A tryptophan sat in a loop of our target, an FeS cluster biogenesis domain-containing protein, with a phenylalanine on one side and a glycine on the other. The starting nanobody met this loop, along with a helix and nearby strands. Every structure and outcome here came from computation, and none from experiment.

The target read: MIADNIIIMMCITDEATGIIQEMQKEMTPDLYLTLFSGGVGCGAPVIKLEMKPALEDDIIENISGFEIRIRPAIMKFLPDAEILVEDTFWGKKLKVKTVYGCR

The starting binder read: DVQLVESGGGLVQPGGSLRLSCAASESDINFYAIAWYRQGPGEQRELVAVIGFLDGIKYADSVKGRFTISRDNAKNMVYLLMSNLRPEDTAVYYCNREGQDPWGQGTQVTVSS

Predicted complex (target, then binder):
């Protein structure tokens, strides 16, 4: 946010904001909210948002008031992406929906 | 990959109790759903209990009221307290992150009179 001139055009739903806030309440030193590739589907990376150890070349951005680390290789897939909540058998989970790959 | 190690199994009489432990080496486990499964001789692996990050706990009907799943995020641990054990609870018990590979070696629980 401060002095950051790079704007990532992403949206975070209100429900996803709540989950992110709960994740940040855990006292987990050395883990950071991170956008990364969880695999490949339909010719594009499956992008996820999870707590991960920092990597040296991470890009740090403020997205909707949250400090989020981004693995550089997936930066190009983030424009117009949405961070939302999916109801799954395992409970409510964050989902990153991009305009690339599978839906 | 997060490595999960099961422990706490053993031989117990019907009606007895055991507490199984699921240990992780890293605290990122605290942000995922963890499940206990079991596999009896000649049977398919079946889900026993689930503990989610925020929203709740689930049990198989066969263990409701007898088993309790819990987590201790400060220790990176998930537990399965098994009470009022029956011979049909005999199985290898596994803890796992959301049904995903890889699986651990499991811990044997044998309920025998």
């Amino acid at each position: 946010m401060i002095a950051d001139n790079i704007i990532i055009m992403m949206c975070i739903t209100d429900e996803a904001t709540g989950i992110i806030q709960e994740m940040q309440k855990e006292m987990t030193p050395d883990l950071y909210l991170t956008l990364f590739s969880g695999g490949v589907g339909c010719g594009a990376p499956v992008i996820k948002l999870e707590m991960k150890p920092a990597l040296e070349d991470d890009i740090i951005e403020n997205i909707s008031g949250f400090e989020i680390r981004i693995r550089p290789a997936i930066m190009k897939f983030l424009p117009d992406a949405e961070i939302l909540v999916e109801d799954t058998f395992w409970g409510k989970k964050l989902k990153v929906k991009t305009v690339y790959g599978c839906r | 990959d997060v490595q999960l190690v099961e422990s706490g199994g053993g031989l117990v009489q019907p009606g007895g109790s055991l507490r199984l432990s699921c240990a992780a080496s890293e605290s990122d486990i605290n942000f995922y759903a963890i499940a206990w499964y079991r596999q009896g001789p000649g049977e398919q692996r079946e889900l026993v209990a689930v503990i989610g990050f925020l929203d709740g706990i689930k049990y198989a009907d066969s263990v409701k009221g007898r088993f309790t799943i819990s987590r201790d995020n400060a220790k990176n641990m998930v537990y399965l307290l098994m009470s009022n054990l029956r011979p049909e609870d005999t199985a290898v018990y596994y803890c796992n992150r959301e049904g995903q590979d890889p699986w651990g070696q499991g811990t044997q629980v044998t309920v025998s009179s």

Numbering ran sequentially along each chain, without an antibody scheme. Each variant was built on the best design so far, which I'll call the reference.

We began with F31L and Y32M in CDR1. Binder F31 had rested against target M23, E26, T28 and M51, while Y32 hydrogen-bonded to target E50. This variant was predicted to leave the binder less able to bind. The leucine missed target T28, and the methionine found no steady partner. Binder D28 gained a hydrogen bond to target T28, but N73 lost its bond to target E26. Losing either ring may have mattered.

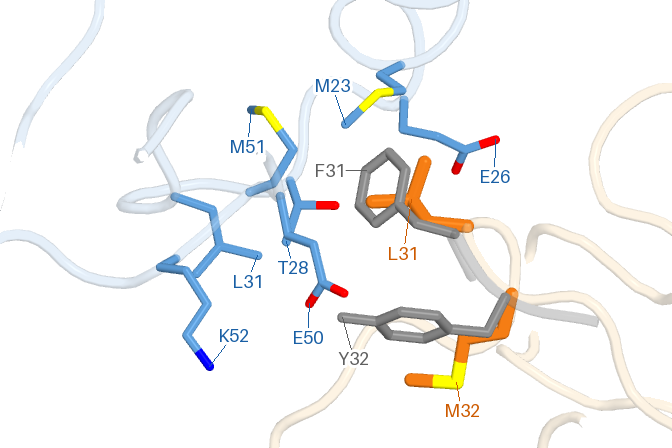
F31L and Y32M near target M23, E26, E50 and M51, with old side chains gray, new ones orange and target residues blue. Dashes in these pictures mark polar contacts in a single prediction; some don't hold up in repeat predictions, and the text doesn't count them.

Next came G52T in CDR2, where the glycine only grazed that tryptophan, target W90. Computed affinity turned out higher, and this became the reference. The threonine settled against target W90 and G91, probably filling space that glycine had left empty.

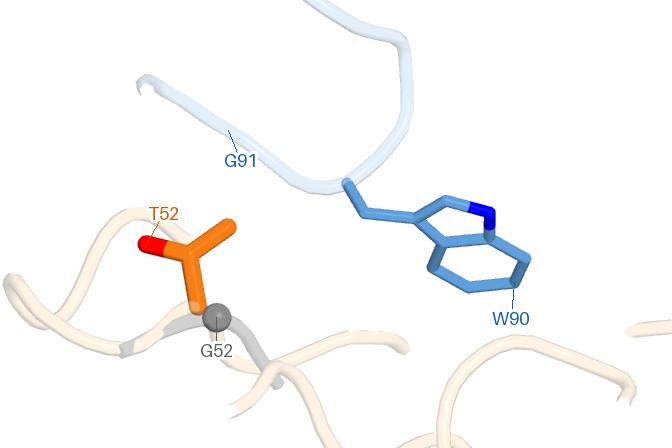
G52T beside target W90 and G91.

Then A33V enlarged a CDR1 alanine that lay against target W90. The predicted verdict: strongly destabilizing for binding. The binder could not be placed with confidence, but I suspected there was no room for a branched side chain.

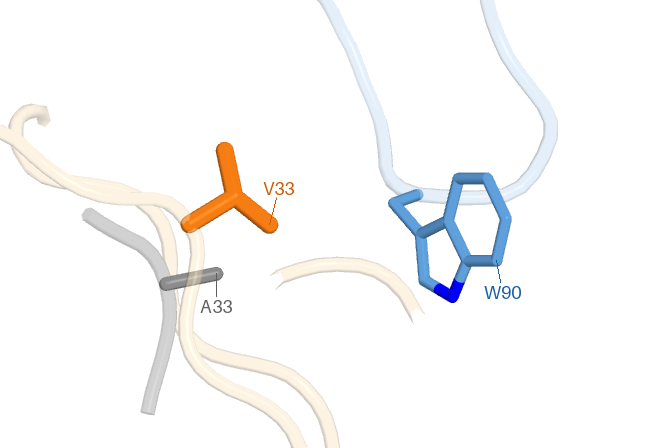
A33V beside target W90.

Q100K changed a CDR3 glutamine with no steady target contact. The thing to know was that it left the modelled interaction about the same, and it was set aside. The lysine found no partner either, which probably explained the indifference.

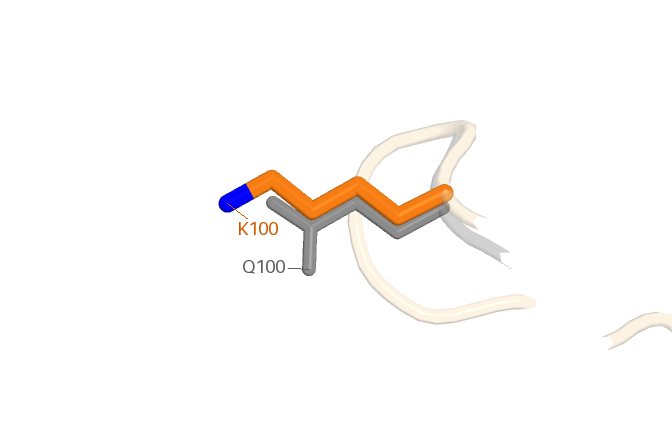
Q100K, with no target residue close enough to draw.

S27N and F31M came together. Binder S27 had brushed target T28 and L31, while F31 lay on target M23, E26 and M51. Afterward, the binder was expected to hold on far more loosely than the reference. The asparagine only skimmed target T28 and P29, the methionine missed target M23, and binder N73 came off target E26. A flexible chain perhaps covered this patch less well than a ring, though neither substitution was isolated.

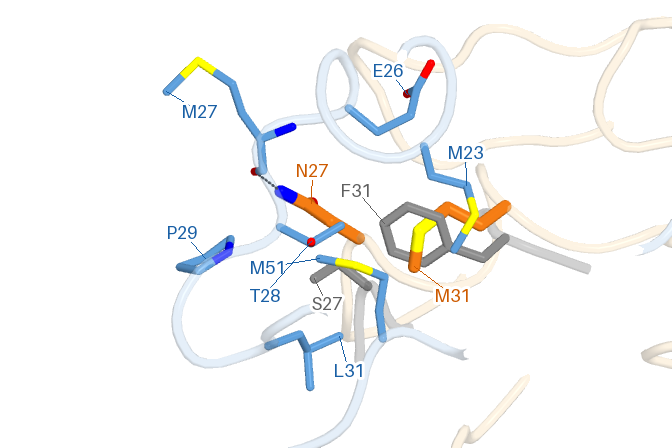
F31M and S27N near target M23, E26, T28 and M51.

E98A removed a CDR3 glutamate that leaned on target W90 and formed a salt bridge with target K93. The variant was predicted to be far less able to bind. No reliable pose emerged, plausibly because alanine offered neither the reach nor the charge.

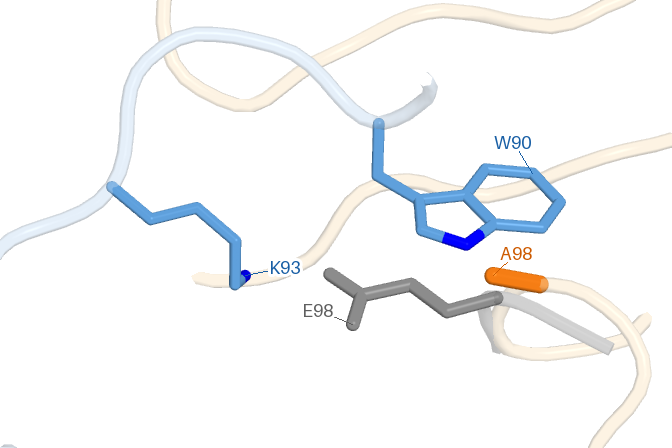
E98A laid onto the reference pose, beside target W90 and K93.

Now I34M was paired with Q100K, at two positions without steady target contact. Predicted affinity came out higher, and both were carried forward. Neither new residue engaged the target, and binder A35 eased away from target W90, so the contacts did not explain the gain. Since Q100K alone had been neutral, I34M was the likelier contributor, perhaps through the binder's internal packing.

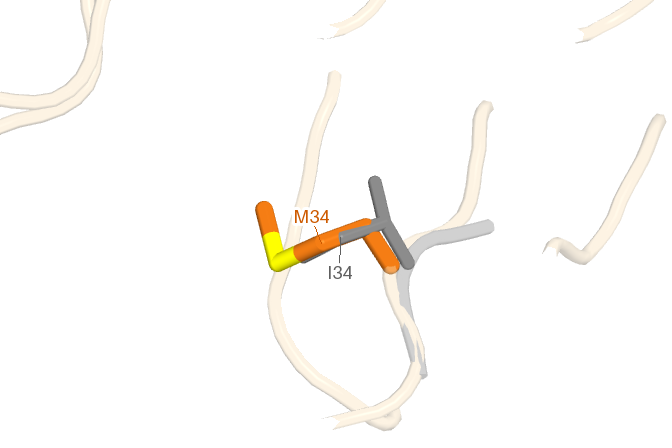
I34M, with no target residue close enough to draw.

I29Y replaced a CDR1 isoleucine that made no lasting contact with the target. The computed verdict: roughly neutral for binding, so the reference stood. The tyrosine also stayed clear, presumably leaving its ring nothing to contribute.

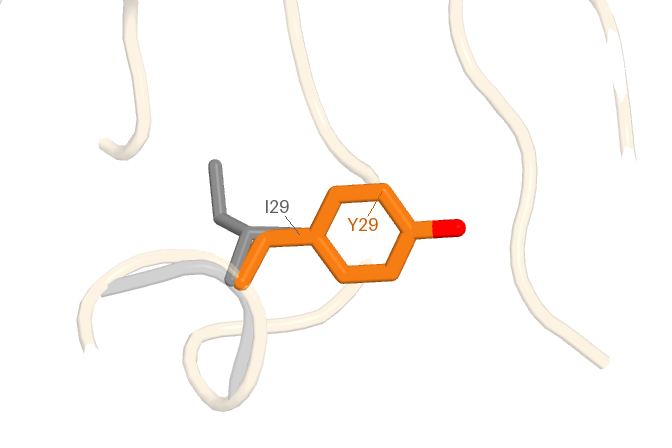
I29Y, with no target residue near enough to show.

Consider F31W, A33D, K58S and G99K together. Binder F31 had covered the patch around target M23 and M51, A33 pressed on target W90, and G99 grazed it. Binder K58 lay along target F89 and hydrogen-bonded to its backbone. The point here was that the set greatly weakened the predicted interaction. No trustworthy pose remained. A charge forced against the tryptophan was one possible cause among several.

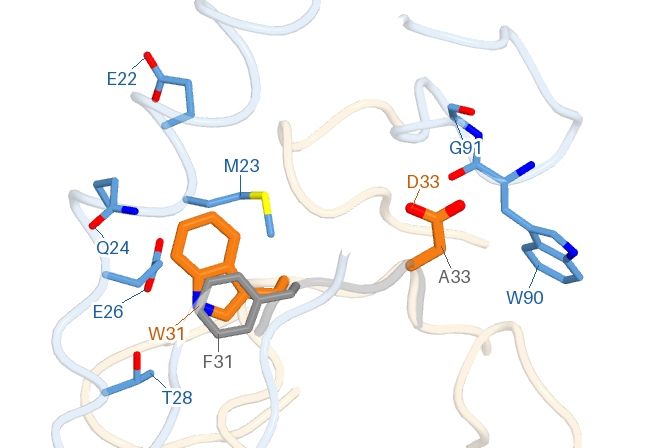
F31W and A33D laid onto the reference pose, near target M23, E26 and W90.

N30R lengthened a CDR1 residue that lightly touched target E26 and T28. After it, the modelled binder held on more loosely than the reference. Yet the arginine packed against both, with a salt bridge to target E26 and a hydrogen bond to the backbone of target M27, and binder A35 regained target W90. The cost may have lain elsewhere: binder Y32 and K58 lost their packing on target E50 and F89, and binder N73 its hydrogen bond to target E26.

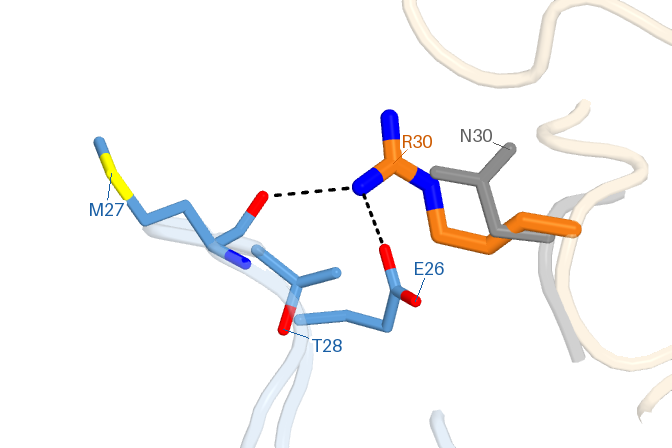
N30R beside target E26, M27 and T28.

Another variant combined F31N, A35V, F53Y and K58Y. Both binder phenylalanines had met the target helix around M23, while A35 skimmed target W90 and K58 held target F89. This was expected to leave the binder far less able to bind. Its placement was uncertain, so I could only guess that a small polar residue at binder position 31, or losing the lysine, contributed.

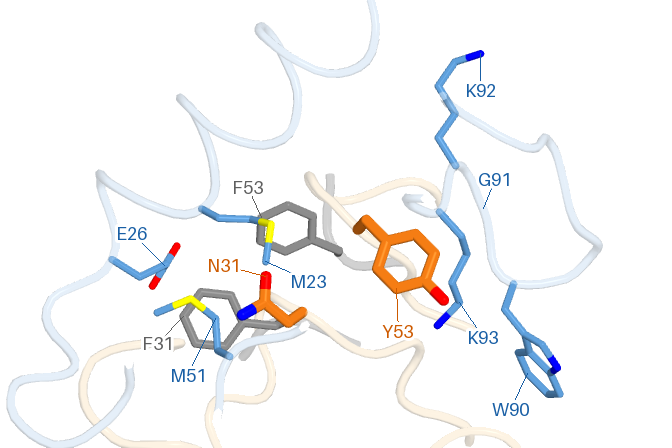
F31N and F53Y laid onto the reference pose, near target M23, E26, M51 and W90.

Then came S27G, F31Y, A35Y and T52A. Binder S27 had grazed target T28 and L31, F31 covered the target's methionine patch, A35 brushed target W90, and T52 sat against target W90 and G91. Computed affinity turned out far lower, with no dependable pose. Trimming the threonine or crowding the tryptophan could have hurt, but the four effects were inseparable.

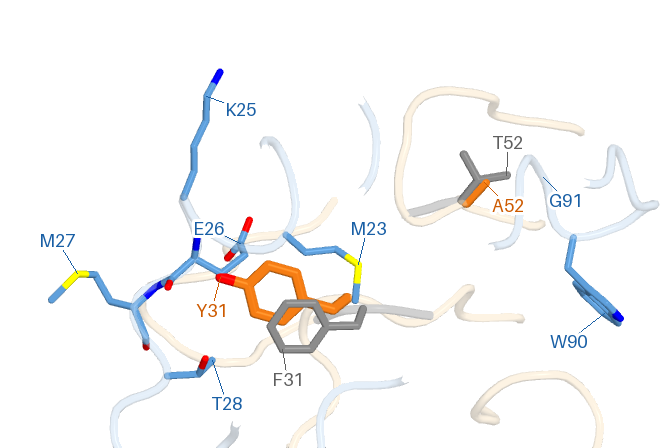
F31Y and T52A laid onto the reference pose, near target M23, E26, W90 and G91.

Take D28G, N30H, Y32G and L54E. Binder D28 had skimmed target L31, and N30 target E26 and T28, while Y32 bonded to target E50 and L54 rested on target E22. The modelled verdict: destabilizing for binding. The new CDR1 residues made only glancing contacts, and binder F31 and N73 slipped off target E26. The glutamate lay against target G91 and K92, hydrogen-bonding to the latter's backbone, which apparently did not repay losses such as the tyrosine's bond.

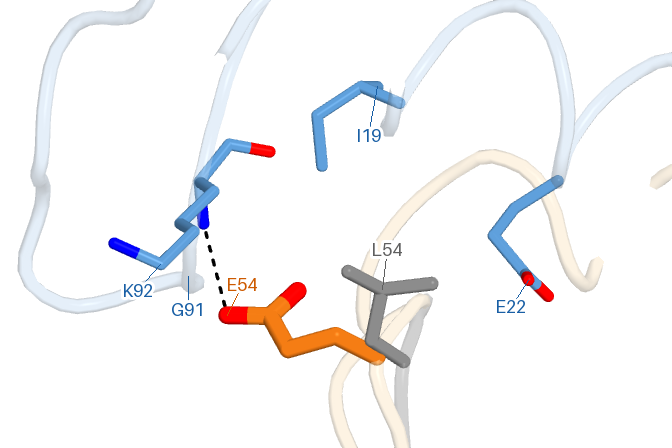
L54E among target I19, E22, G91 and K92.

D28S, Y32H, T52V and K58F changed residues that had touched, respectively, target L31 (faintly), E50, the W90 and G91 pair, and F89. What mattered was that they weakened the predicted interaction. The serine grazed target L31 and M51, the valine kept threonine's contacts, and the histidine stayed on target E50 but hydrogen-bonded to target K93. The phenylalanine found no steady partner, and binder V50 and N73 lost packing on target F89 and E26. Letting go of target F89 seemed a likely cost.

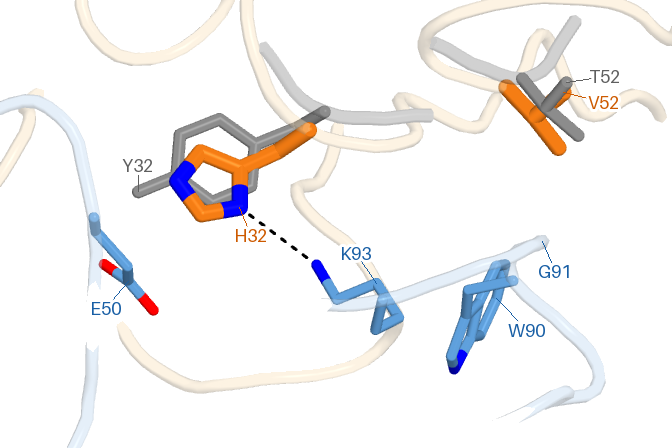
T52V and Y32H near target E50, W90, G91 and K93.

Next were D28S, I29Y, N30R and D101E. Binder D28 had brushed target L31, and N30 target E26 and T28, while I29 and D101 had no steady contact. Afterward, the binder was predicted to hold on more tightly than the reference, and all four were kept. The arginine packed against target E26 and hydrogen-bonded to its backbone, the serine grazed target L31 and M51, and the other two stayed clear. Binder S27 gained a hydrogen bond to target T28, and binder L54 and D55 reached target I19 and G91, although binder F31, T52 and N73 each shed some packing. Alone, N30R had hurt and I29Y had been neutral, so the combination may have reseated CDR1.

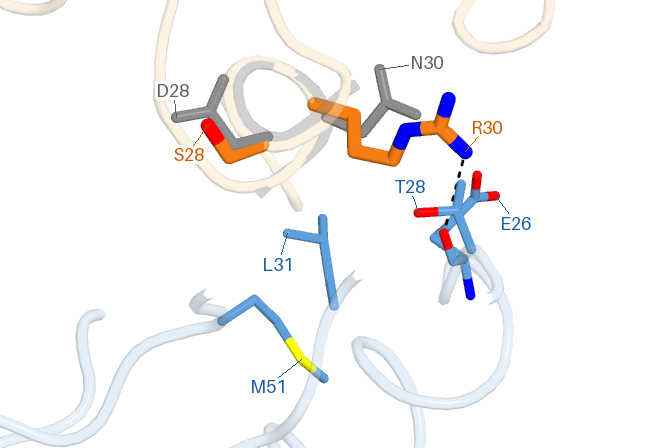
N30R and D28S near target E26, T28, L31 and M51.

D55R reversed the charge of a CDR2 aspartate that lay against target G91 and K92, hydrogen-bonding to the latter's backbone. It was predicted to leave the binder about as able to bind, and was not kept. The arginine merely brushed target E26, and binder L54 lost target I19, while binder T52 regained target G91. The aspartate's contacts were apparently dispensable.

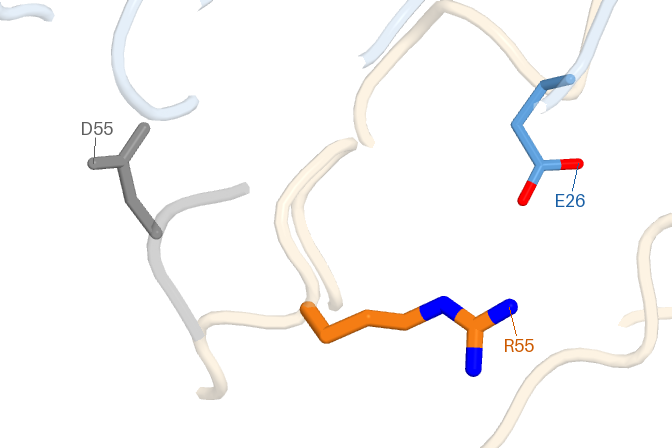
D55R near target E26, with the old binder laid onto the new pose.

So the best design carried D28S, I29Y, N30R, I34M, G52T, Q100K and D101E. It was predicted to bind far better than the start, with a confidently modelled interface.

Its sequence read: DVQLVESGGGLVQPGGSLRLSCAASESSYRFYAMAWYRQGPGEQRELVAVITFLDGIKYADSVKGRFTISRDNAKNMVYLLMSNLRPEDTAVYYCNREGKEPWGQGTQVTVSS

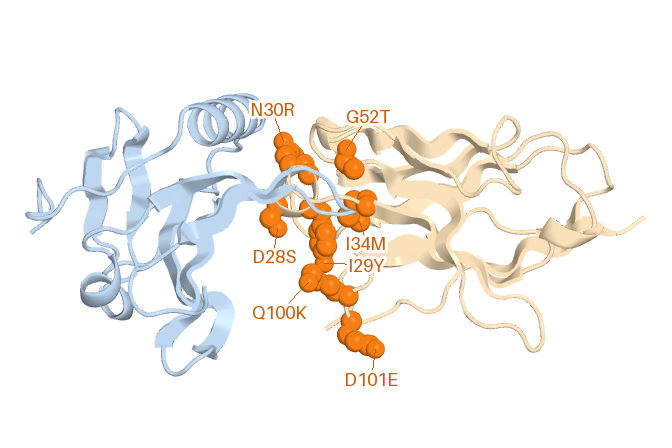
The whole final complex, target pale blue and binder pale orange, with side chains that differ from the start as orange spheres.

What did this target want? The predictions favored a close fit around target W90: a small alanine at binder position 33, threonine over glycine at 52, and a glutamate at 98 that also paired with target K93. They favored keeping binder K58 along target F89, F31 on target M23 and M51, and Y32 hydrogen-bonded to target E50, though that evidence came only from combined substitutions. Binder M34 appeared helpful without steady contact, and R30 was favored only alongside other changes. The things to avoid, on these predictions, were extra bulk at binder position 33, removing the glutamate at 98, and buying a new contact at the edge by loosening the established ones.